# Mutating a minibinder against a bacterial ketol-isomerase

The target was bacterial 4-deoxy-L-threo-5-hexosulose-uronate ketol-isomerase.

Target sequence: MKLRASTDREGLRRMTAQDIRDTFVIGDLFRPGEVAMTYVEVDRAVVGSAVPLDAPLGLPTDRRLAARYFCERREMGVINIGAPGWISLDGVRHELDTHDSLYVGRGVEAVVFGGGSTDAPARFYFVSYPAHAAHPSRVVRKDEARTIQAGDQKTANRRVIRQSIRPGIVETCQLVMGFTELEPGNVWNTMPPHTHGRRSEIYMYFDVAPAARVMHIMGEPSEPRTVFMDDGEAVFSPSWSMHSGVGTADYRFVWSMGGENLDFDDMDTLTLAQLR

Starting minibinder, 64 residues: VSEAFAGFGGSPQQRAFMVQLAAMMMKNNEGNLDDDFLEFLALLYDDEQLEEIKDEARELLAQQ

Predicted starting complex, target first:
């Protein structure tokens, strides 16, 4: 399992563009027929993907977790961004259509990813955090998510925010997870930008057209930095880092948060004047 | 062809944010913008808008 070590705001000031990618970006996701995992030291997150083809894929543990099985002391959120598939939890099968999510509670011993076809596989993205308690596992259908219309066409940030794993739908220890769909002709995510002083956040960009680019914006509000994101790449934001982004066309992204406080609205919104 | 920003450049607030990003990059890169950033801006803005952003970024940098 690869490691993304934490850095502070002074460390970011010294980074080249390649250093930023090597530190904050996870770009080895969605390899066909594989489970990919990266340990993110910030909030002890694990970011990964599973793309089963003809054979189902078991979620392994890793020495870096020091656990008998992956979810022994961790909870996990999963979203399917590919063709319909399934996830088996201790032999109990859960069907996931495109954009359905699954919460996996602490203590689930065997997680197996399957379904789709070699020509049109399921593509599972997951984020996991330490969990102090076990909560029931649950599928959240796309249409069961709390849906919020945000932004405006005039500011090119009109989007649908789908809150899948959240208070009132799924009980979790620290995990909050959903995804955002930019409407046609809209290109800004998380505008105005904000920070989360009490937690970290992870974005995974998807449905980015082959000819499109996405510029992710990060760092201290007084010293913003940028990194370009390809389809299927994730980037993490420490509690001190703002996050926002802009593309050359509309796209989608998964967002997840860990740390303290579960409320989606627990954020510190910036004014554009604070971005020096 | 950009769908949202072709010929319009977004909102005044988003444009001001882009000026601030450009100024910060110039601060960290001896007054220059890197080629990837310039190529990205050229997908969002026409040549006149891009030159205005560069000029404003230079002015903002000079105030620091």
């Amino acid at each position: 399992m690869k490691l993304r070590a934490s850095t502070d705001r002074e460390g970011l000031r010294r980074m080249t563009a390649q250093d930023i990618r090597d530190t904050f970006v996870i770009g080895d996701l969605f390899r066909p027929g594989e489970v990919a995992m990266t340990y993110v030291e910030v909030d002890r997150a694990v970011v990964g993907s599973a793309v089963p083809l003809d054979a189902p894929l078991g979620l392994p543990t890793d020495r870096r977790l020091a656990a008998r099985y992956f979810c022994e002391r961790r909870e996990m959120g999963v979203i399917n961004i590919g063709a319909p598939g399934w996830i088996s939890l201790d032999g109990v099968r859960h069907e996931l259509d495109t954009h359905d999510s699954l919460y996996v509670g602490r203590g689930v011993e065997a997680v197996v990813f399957g379904g789709g076809s070699t020509d049109a596989p399921a593509r599972f993205y997951f984020v996991s955090y330490p969990a102090h308690a076990a909560h029931p596992s649950r599928v959240v259908r796309k249409d069961e998510a709390r849906t919020i219309q945000a932004g405006d066409q005039k500011t090119a940030n009109r989007r649908v925010i789908r809150q899948s794993i959240r208070p009132g739908i799924v009980e979790t220890c620290q995990l909050v997870m959903g995804f955002t769909e930019l409407e046609p002709g809209n290109v800004w995510n998380t505008m105005p930008p904000h920070t989360h002083g009490r937690r970290s956040e992870i974005y995974m960009y998807f449905d980015v057209a082959p000819a499109a680019r996405v510029m992710h914006i990060m760092g201290e509000p007084s010293e913003p930095r940028t990194v370009f994101m390809d389809d299927g790449e994730a980037v993490f934001s420490p509690s001190w880092s703002m996050h926002s982004g802009v593309g050359t066309a509309d796209y989608r992204f998964v967002w997840s948060m860990g740390g303290e406080n579960l409320d989606f609205d627990d954020m510190d919104t910036l004014t554009l004047a604070q971005l020096r | 062809v950009s769908e949202a920003f072709a010929g319009f450049g977004g909102s005044p607030q988003q444009r001001a944010f882009m000026v601030q990003l450009a100024a910060m990059m110039m601060k960290n890169n001896e007054g220059n913008l890197d080629d990837d950033f310039l190529e990205f801006l050229a997908l969002l803005y026409d040549d006149e808008q891009l030159e205005e952003i560069k000029d404003e970024a230079r002015e903002l940098l000079a105030q620091q």

All structures and effects described here were predicted by a structural model and remain untested by experiment.

## Step 1: E3P+F17M

The binder mutations E3P+F17M were computed to be unfavorable, so the starting design remained the parent sequence. Proline restricted the N-terminal loop, and methionine replaced an aromatic ring in helix 1. Neither design could be placed reliably on the target, leaving no contacts to explain the result.

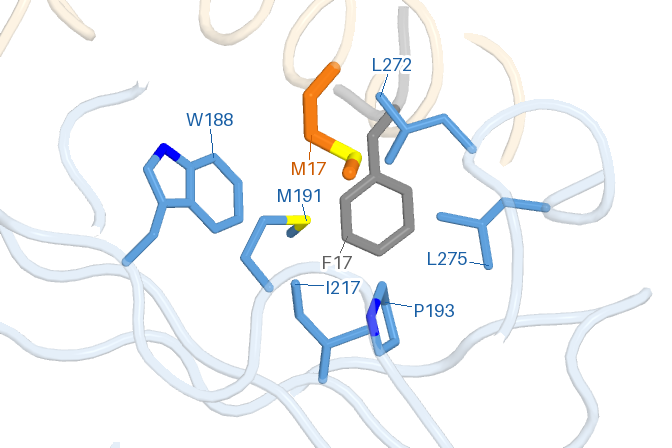
F17M near target W188, M191, I217 and L272, with the old side chain gray, the new one orange and target residues blue. Each close-up shows one of several predicted models, with close polar atoms joined by dashes; the text counts only contacts that most of the models share.

## Step 2: Q14Y+M25S

With Q14Y+M25S, both in helix 1, the modelled interface improved, and the pair was carried forward. The binder now settled into a defined position, with Y14 against target W188 and M191, while S25 made no lasting contact. An aromatic ring suits such nonpolar neighbors, making tyrosine the likelier contributor, although the mutations were not tested separately.

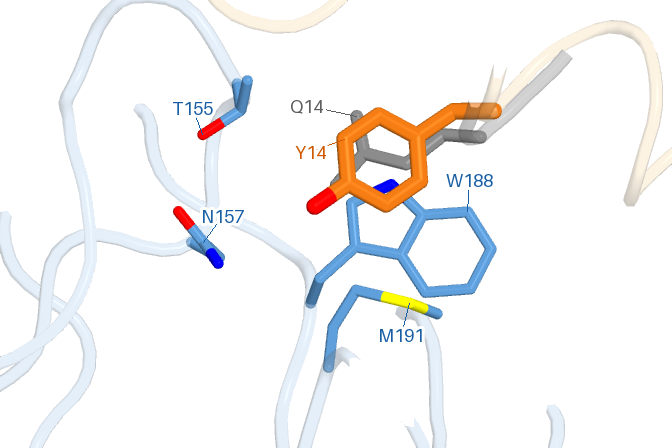
Q14Y with target T155, N157, W188 and M191.

## Step 3: D36E+F37V

D36E+F37V, in helix 2, was expected to hurt and was dropped. In the parent sequence, binder D36 formed a salt bridge with target R213 and lay against F228, while binder F37 covered target M215 and F228. The variant had no dependable placement. Valine may have been too small for that patch, or the longer glutamate may have fitted poorly.

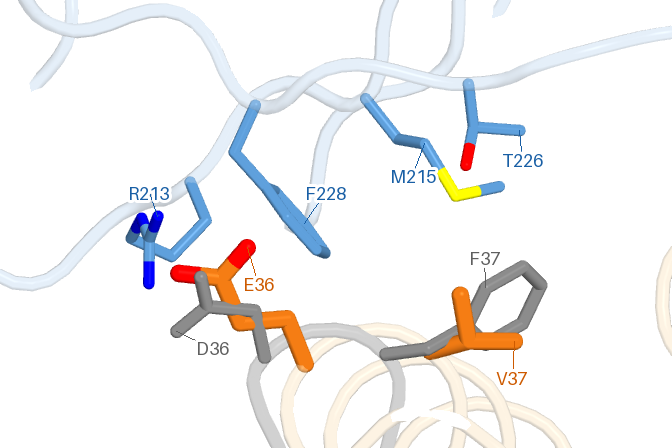
D36E+F37V with target R213, M215, T226 and F228.

## Step 4: Q13F+F37E

The modelled interaction got weaker with Q13F+F37E, and the parent sequence stood. Binder Q13, in helix 1, had only grazed target L272, whereas F37 had rested on target M215 and F228. The variant's contacts were uncertain, but putting a carboxylate against those hydrophobic side chains was a plausible cost.

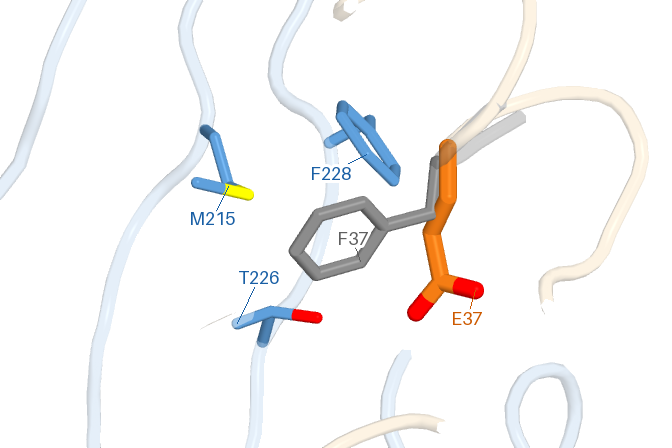
F37E beside target M215, T226 and F228.

## Step 5: A4R+D34E

The loop mutations A4R+D34E were computed to be favorable and entered the parent sequence. Binder A4 had brushed target G185, while R4 found no steady partner; binder position 34 traded a marginal contact with target F228 for one with A17. Elsewhere, binder F40 gained packing against target V214, F8 left target T155 and A156, and D36 lost its salt bridge. These mixed changes did not clearly explain the gain.

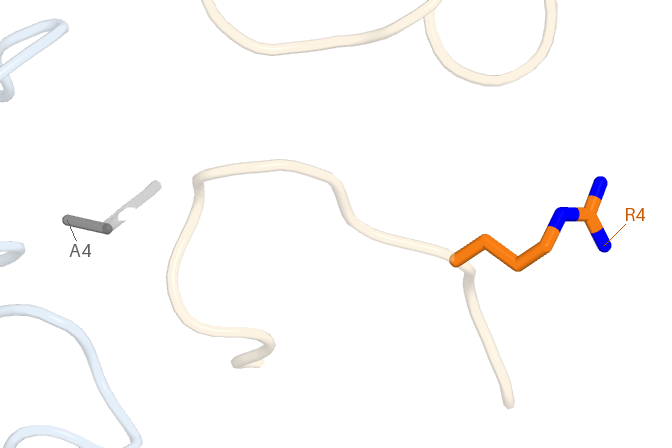
A4R, with the old binder laid onto the new pose and no target residue near enough to draw.

## Step 6: Y14Q+F17Q

The Y14Q+F17Q variant was expected to be a much weaker binder and was discarded. Binder Y14 had contacted target T155, W188, M191 and L272 and hydrogen-bonded to N157. One helical turn away, binder F17 had nestled among target W188, M191, I217, L272 and L275. With glutamines there, no clear arrangement emerged, probably because polar amides could not replace the rings on this largely hydrophobic surface.

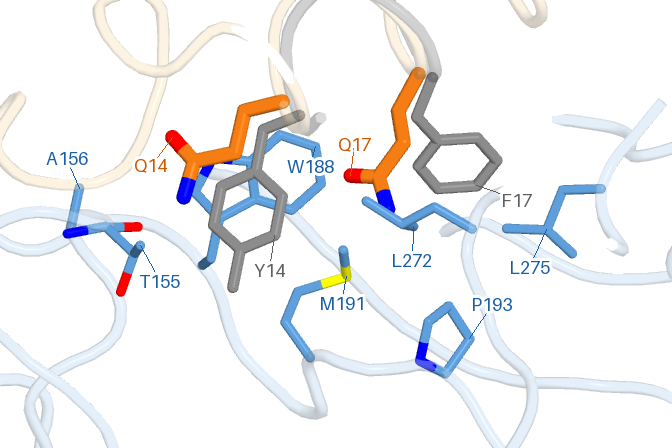
Y14Q+F17Q laid onto the earlier design's pose, near target T155, W188, M191, L272 and L275.

## Step 7: F8V+Q13E+S25M

Under F8V+Q13E+S25M, the modelled interface deteriorated sharply, and the parent sequence was kept. Binder F8, in a loop, had leaned on target V246, Q13 had met target L272, and S25 had lacked a stable partner. The variant could not be positioned with confidence, so the effects of the smaller loop residue, added charge and restored methionine could not be separated.

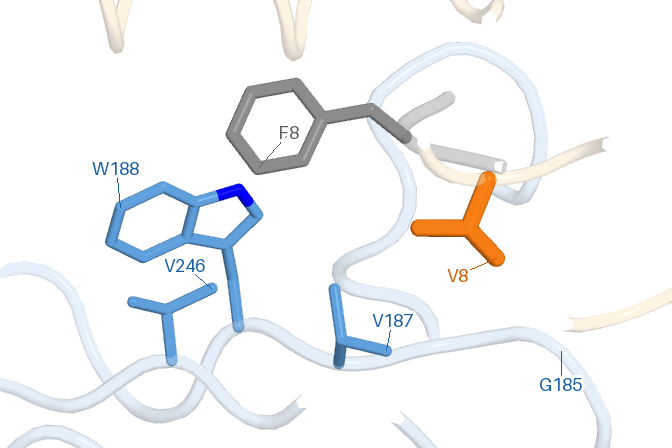
F8V near target G185, V187, W188 and V246.

## Step 8: Y14R+F17R

Y14R+F17R was computed to be strongly unfavorable and was not retained. Both binder rings had lain against target W188, M191 and L272, and the arginine variant lost its defined position. As in step 6, this suggested that the patch needed nonpolar cover; burying charged groups there would be costly.

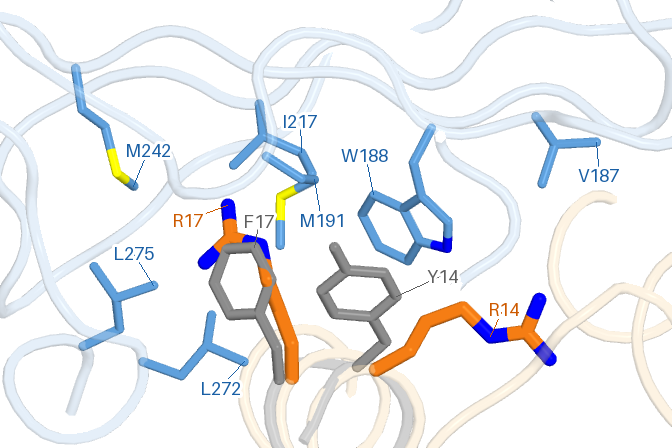
Y14R+F17R superimposed on the earlier design's pose, with target V187, W188, M191, I217 and L272.

## Step 9: E3P+D36Y

E3P+D36Y was expected to hurt considerably, leaving the parent sequence unchanged. Binder E3 had made no persistent contact, and D36 had sat against target F228. No reliable complex emerged for the variant. Tyrosine might have crowded the helix 2 contact, but proline, now present in a second losing variant, might instead have distorted the loop.

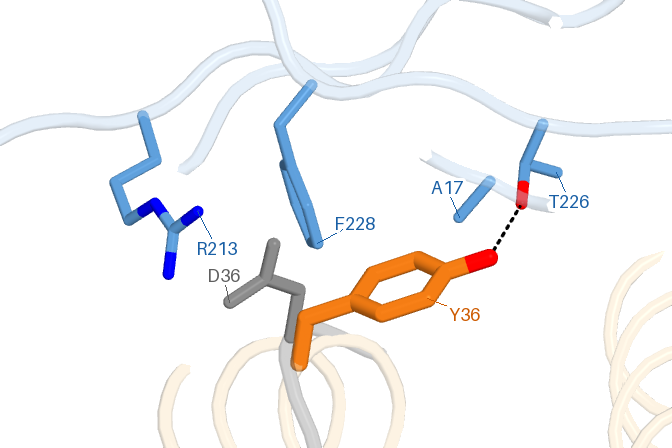
D36Y with target A17, R213, T226 and F228.

## Step 10: F8V+L44T+Q64W

The modelled interaction got stronger with F8V+L44T+Q64W, which became the parent sequence. Binder V8 met target V187, where F8 had met V246. In helix 2, T44 only skimmed target T248, against which L44 had packed. At the binder's previously unengaged C-terminus, W64 lay against target R276, a suitable partner for a broad aromatic face.

The binder also shifted. Its Y14 moved from target T155 and W188 to V187 and V246, its M18 reached target V246, and its Q13 left target L272. The gain could have come from this rearrangement as much as from any single side chain.

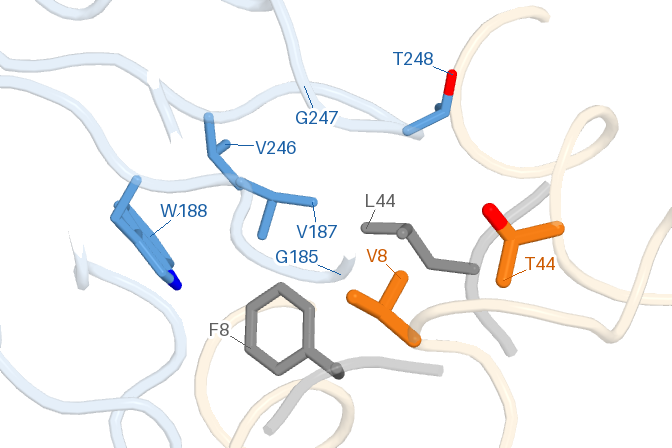
F8V and L44T with target V187, W188, V246, G247 and T248.

## Step 11: F17L+F37Y

F17L+F37Y was expected to give a far weaker binder and was set aside. Binder L17 kept the contacts F17 had made with target W188 and L272, but Y37 retained target M215 while losing F228. Binder Q13 gained target K154, M18 lost target W188 and M215, and Q20 lost its hydrogen bond to the target L275 backbone. The added hydroxyl may have displaced the ring, though leucine's branched shape could also have contributed.

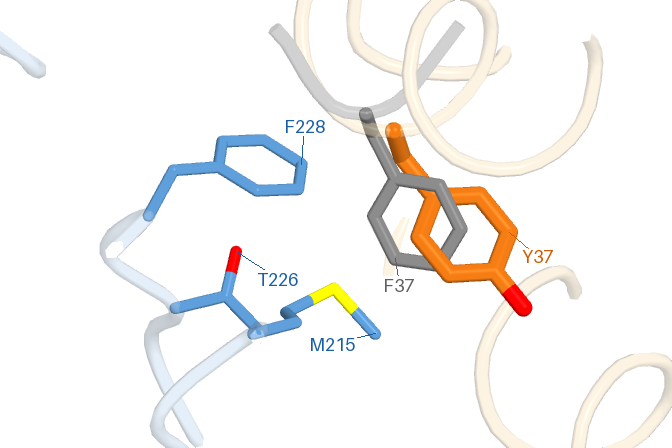
F37Y beside target M215, T226 and F228.

## Step 12: F17Y+F37L

The modelled interface deteriorated greatly with F17Y+F37L, so neither mutation was kept. Binder F17 had contacted target W188 and L272, and F37 target M215 and F228; the variant had no trustworthy placement. Even these conservative changes carried possible penalties: a hydroxyl in nonpolar surroundings, and the loss of ring-to-ring packing with target F228.

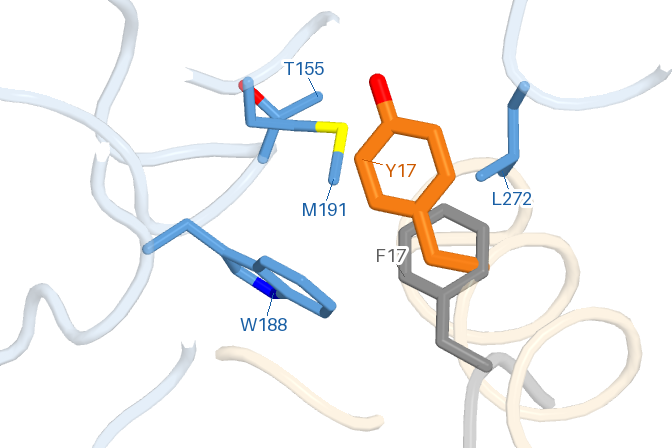
F17Y among target T155, W188, M191 and L272.

## Step 13: F17R+E34A

With F17R+E34A, the modelled interaction got much weaker, and the parent sequence stayed. The variant had no settled position. Binder E34 had made only glancing contacts with target A17, R225 and T226, so the charge replacing F17 beside target W188 and L272 was the more probable cause.

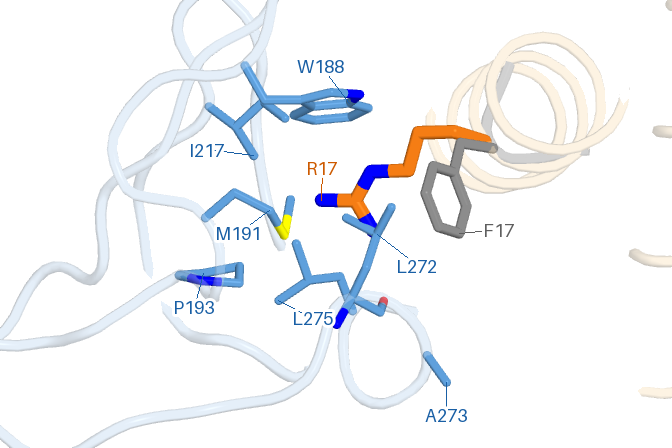
F17R laid onto the earlier design's pose, near target W188, M191, I217, L272 and L275.

## Step 14: Q13E+F17M

Q13E+F17M was expected to help and was adopted. Binder Q13 had lightly touched target K154 and T155, whereas E13 had no steady contact. M17 preserved the packing against target W188 and L272. Binder Y14 gained a hydrogen bond to the target G247 backbone, while M18 lost target W188 and M215. Flexible, nonpolar methionine may have let helix 1 settle differently, although its effect was not isolated.

Both mutations had appeared in losing variants, as had F8V, so their effects probably depended on the accompanying mutations or the parent sequence.

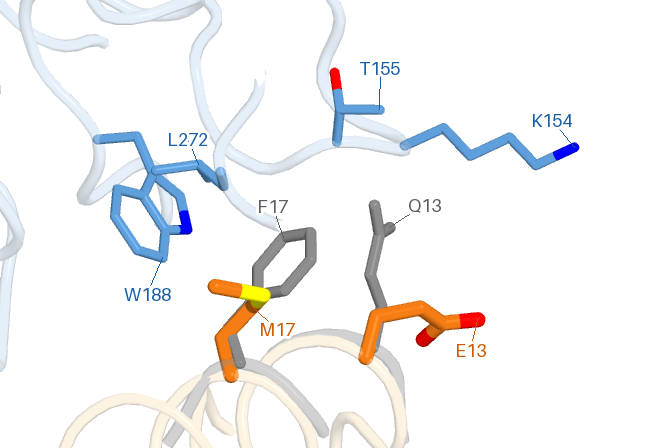
Q13E+F17M with target K154, T155, W188 and L272.

## Step 15: D36S+T44I

D36S+T44I, in helix 2, was computed to be unfavorable and was rejected. Binder S36 still met target F228, and I44 packed against target T248 more fully than T44 had. Binder K27 also gained packing against target R276. However, binder Q20 lost its hydrogen bond to the target L275 backbone, M24 lost target R276, and L43 lost target A212. These losses may have outweighed the added packing.

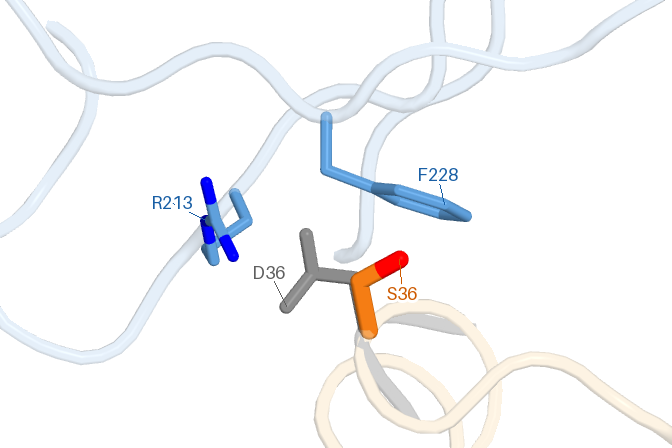
D36S beside target R213 and F228.

## The resulting design

The best design came from step 14 and carried A4R+F8V+Q13E+Q14Y+F17M+M25S+D34E+L44T+Q64W. It was expected to be a much stronger binder than the starting design, and its interface was predicted with confidence.

Final sequence: VSERFAGVGGSPEYRAMMVQLAAMSMKNNEGNLEDDFLEFLALTYDDEQLEEIKDEARELLAQW

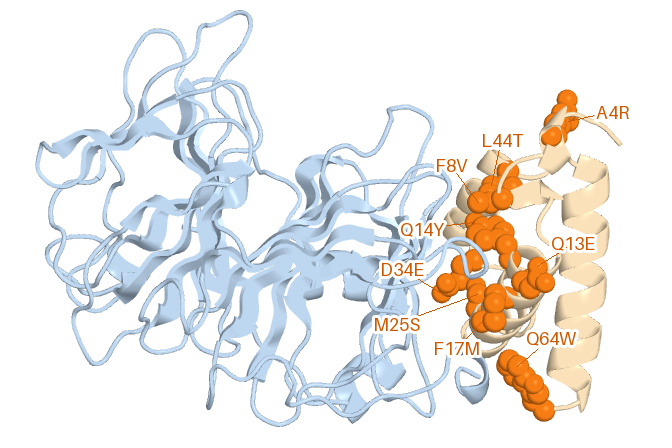
The whole final complex, with the target pale blue, the binder pale orange and side chains that differ from the start as orange spheres.

## What this target wants from a binder

In helix 1, the predictions favored aromatic and nonpolar side chains: tyrosine at position 14 against target V187 and V246, with a hydrogen bond to the G247 backbone, and methionine or phenylalanine at 17 against target W188 and L272. Binder M18, L21 and M24 extended this surface across target V246, M215, I217 and P224. Polar binder residues reached the target backbone, Q20 at L272, A273 and L275, and K27 at R276. These supporting positions were never mutated.

In helix 2, the predictions favored phenylalanine at 37 against target M215 and F228, with aspartate at 36 alongside. Binder F40 and L43, also never varied, covered the region around target R213 and T248. In the loops, binder V8 met target V187 and W64 met target R276.

The predictions argued against glutamine or arginine at binder positions 14 and 17, proline at 3, and every replacement tried at 36 or 37. Leucine and tyrosine at 17 also lost, but only alongside changes to F37. Because every step combined mutations, these preferences remained inferences about individual positions.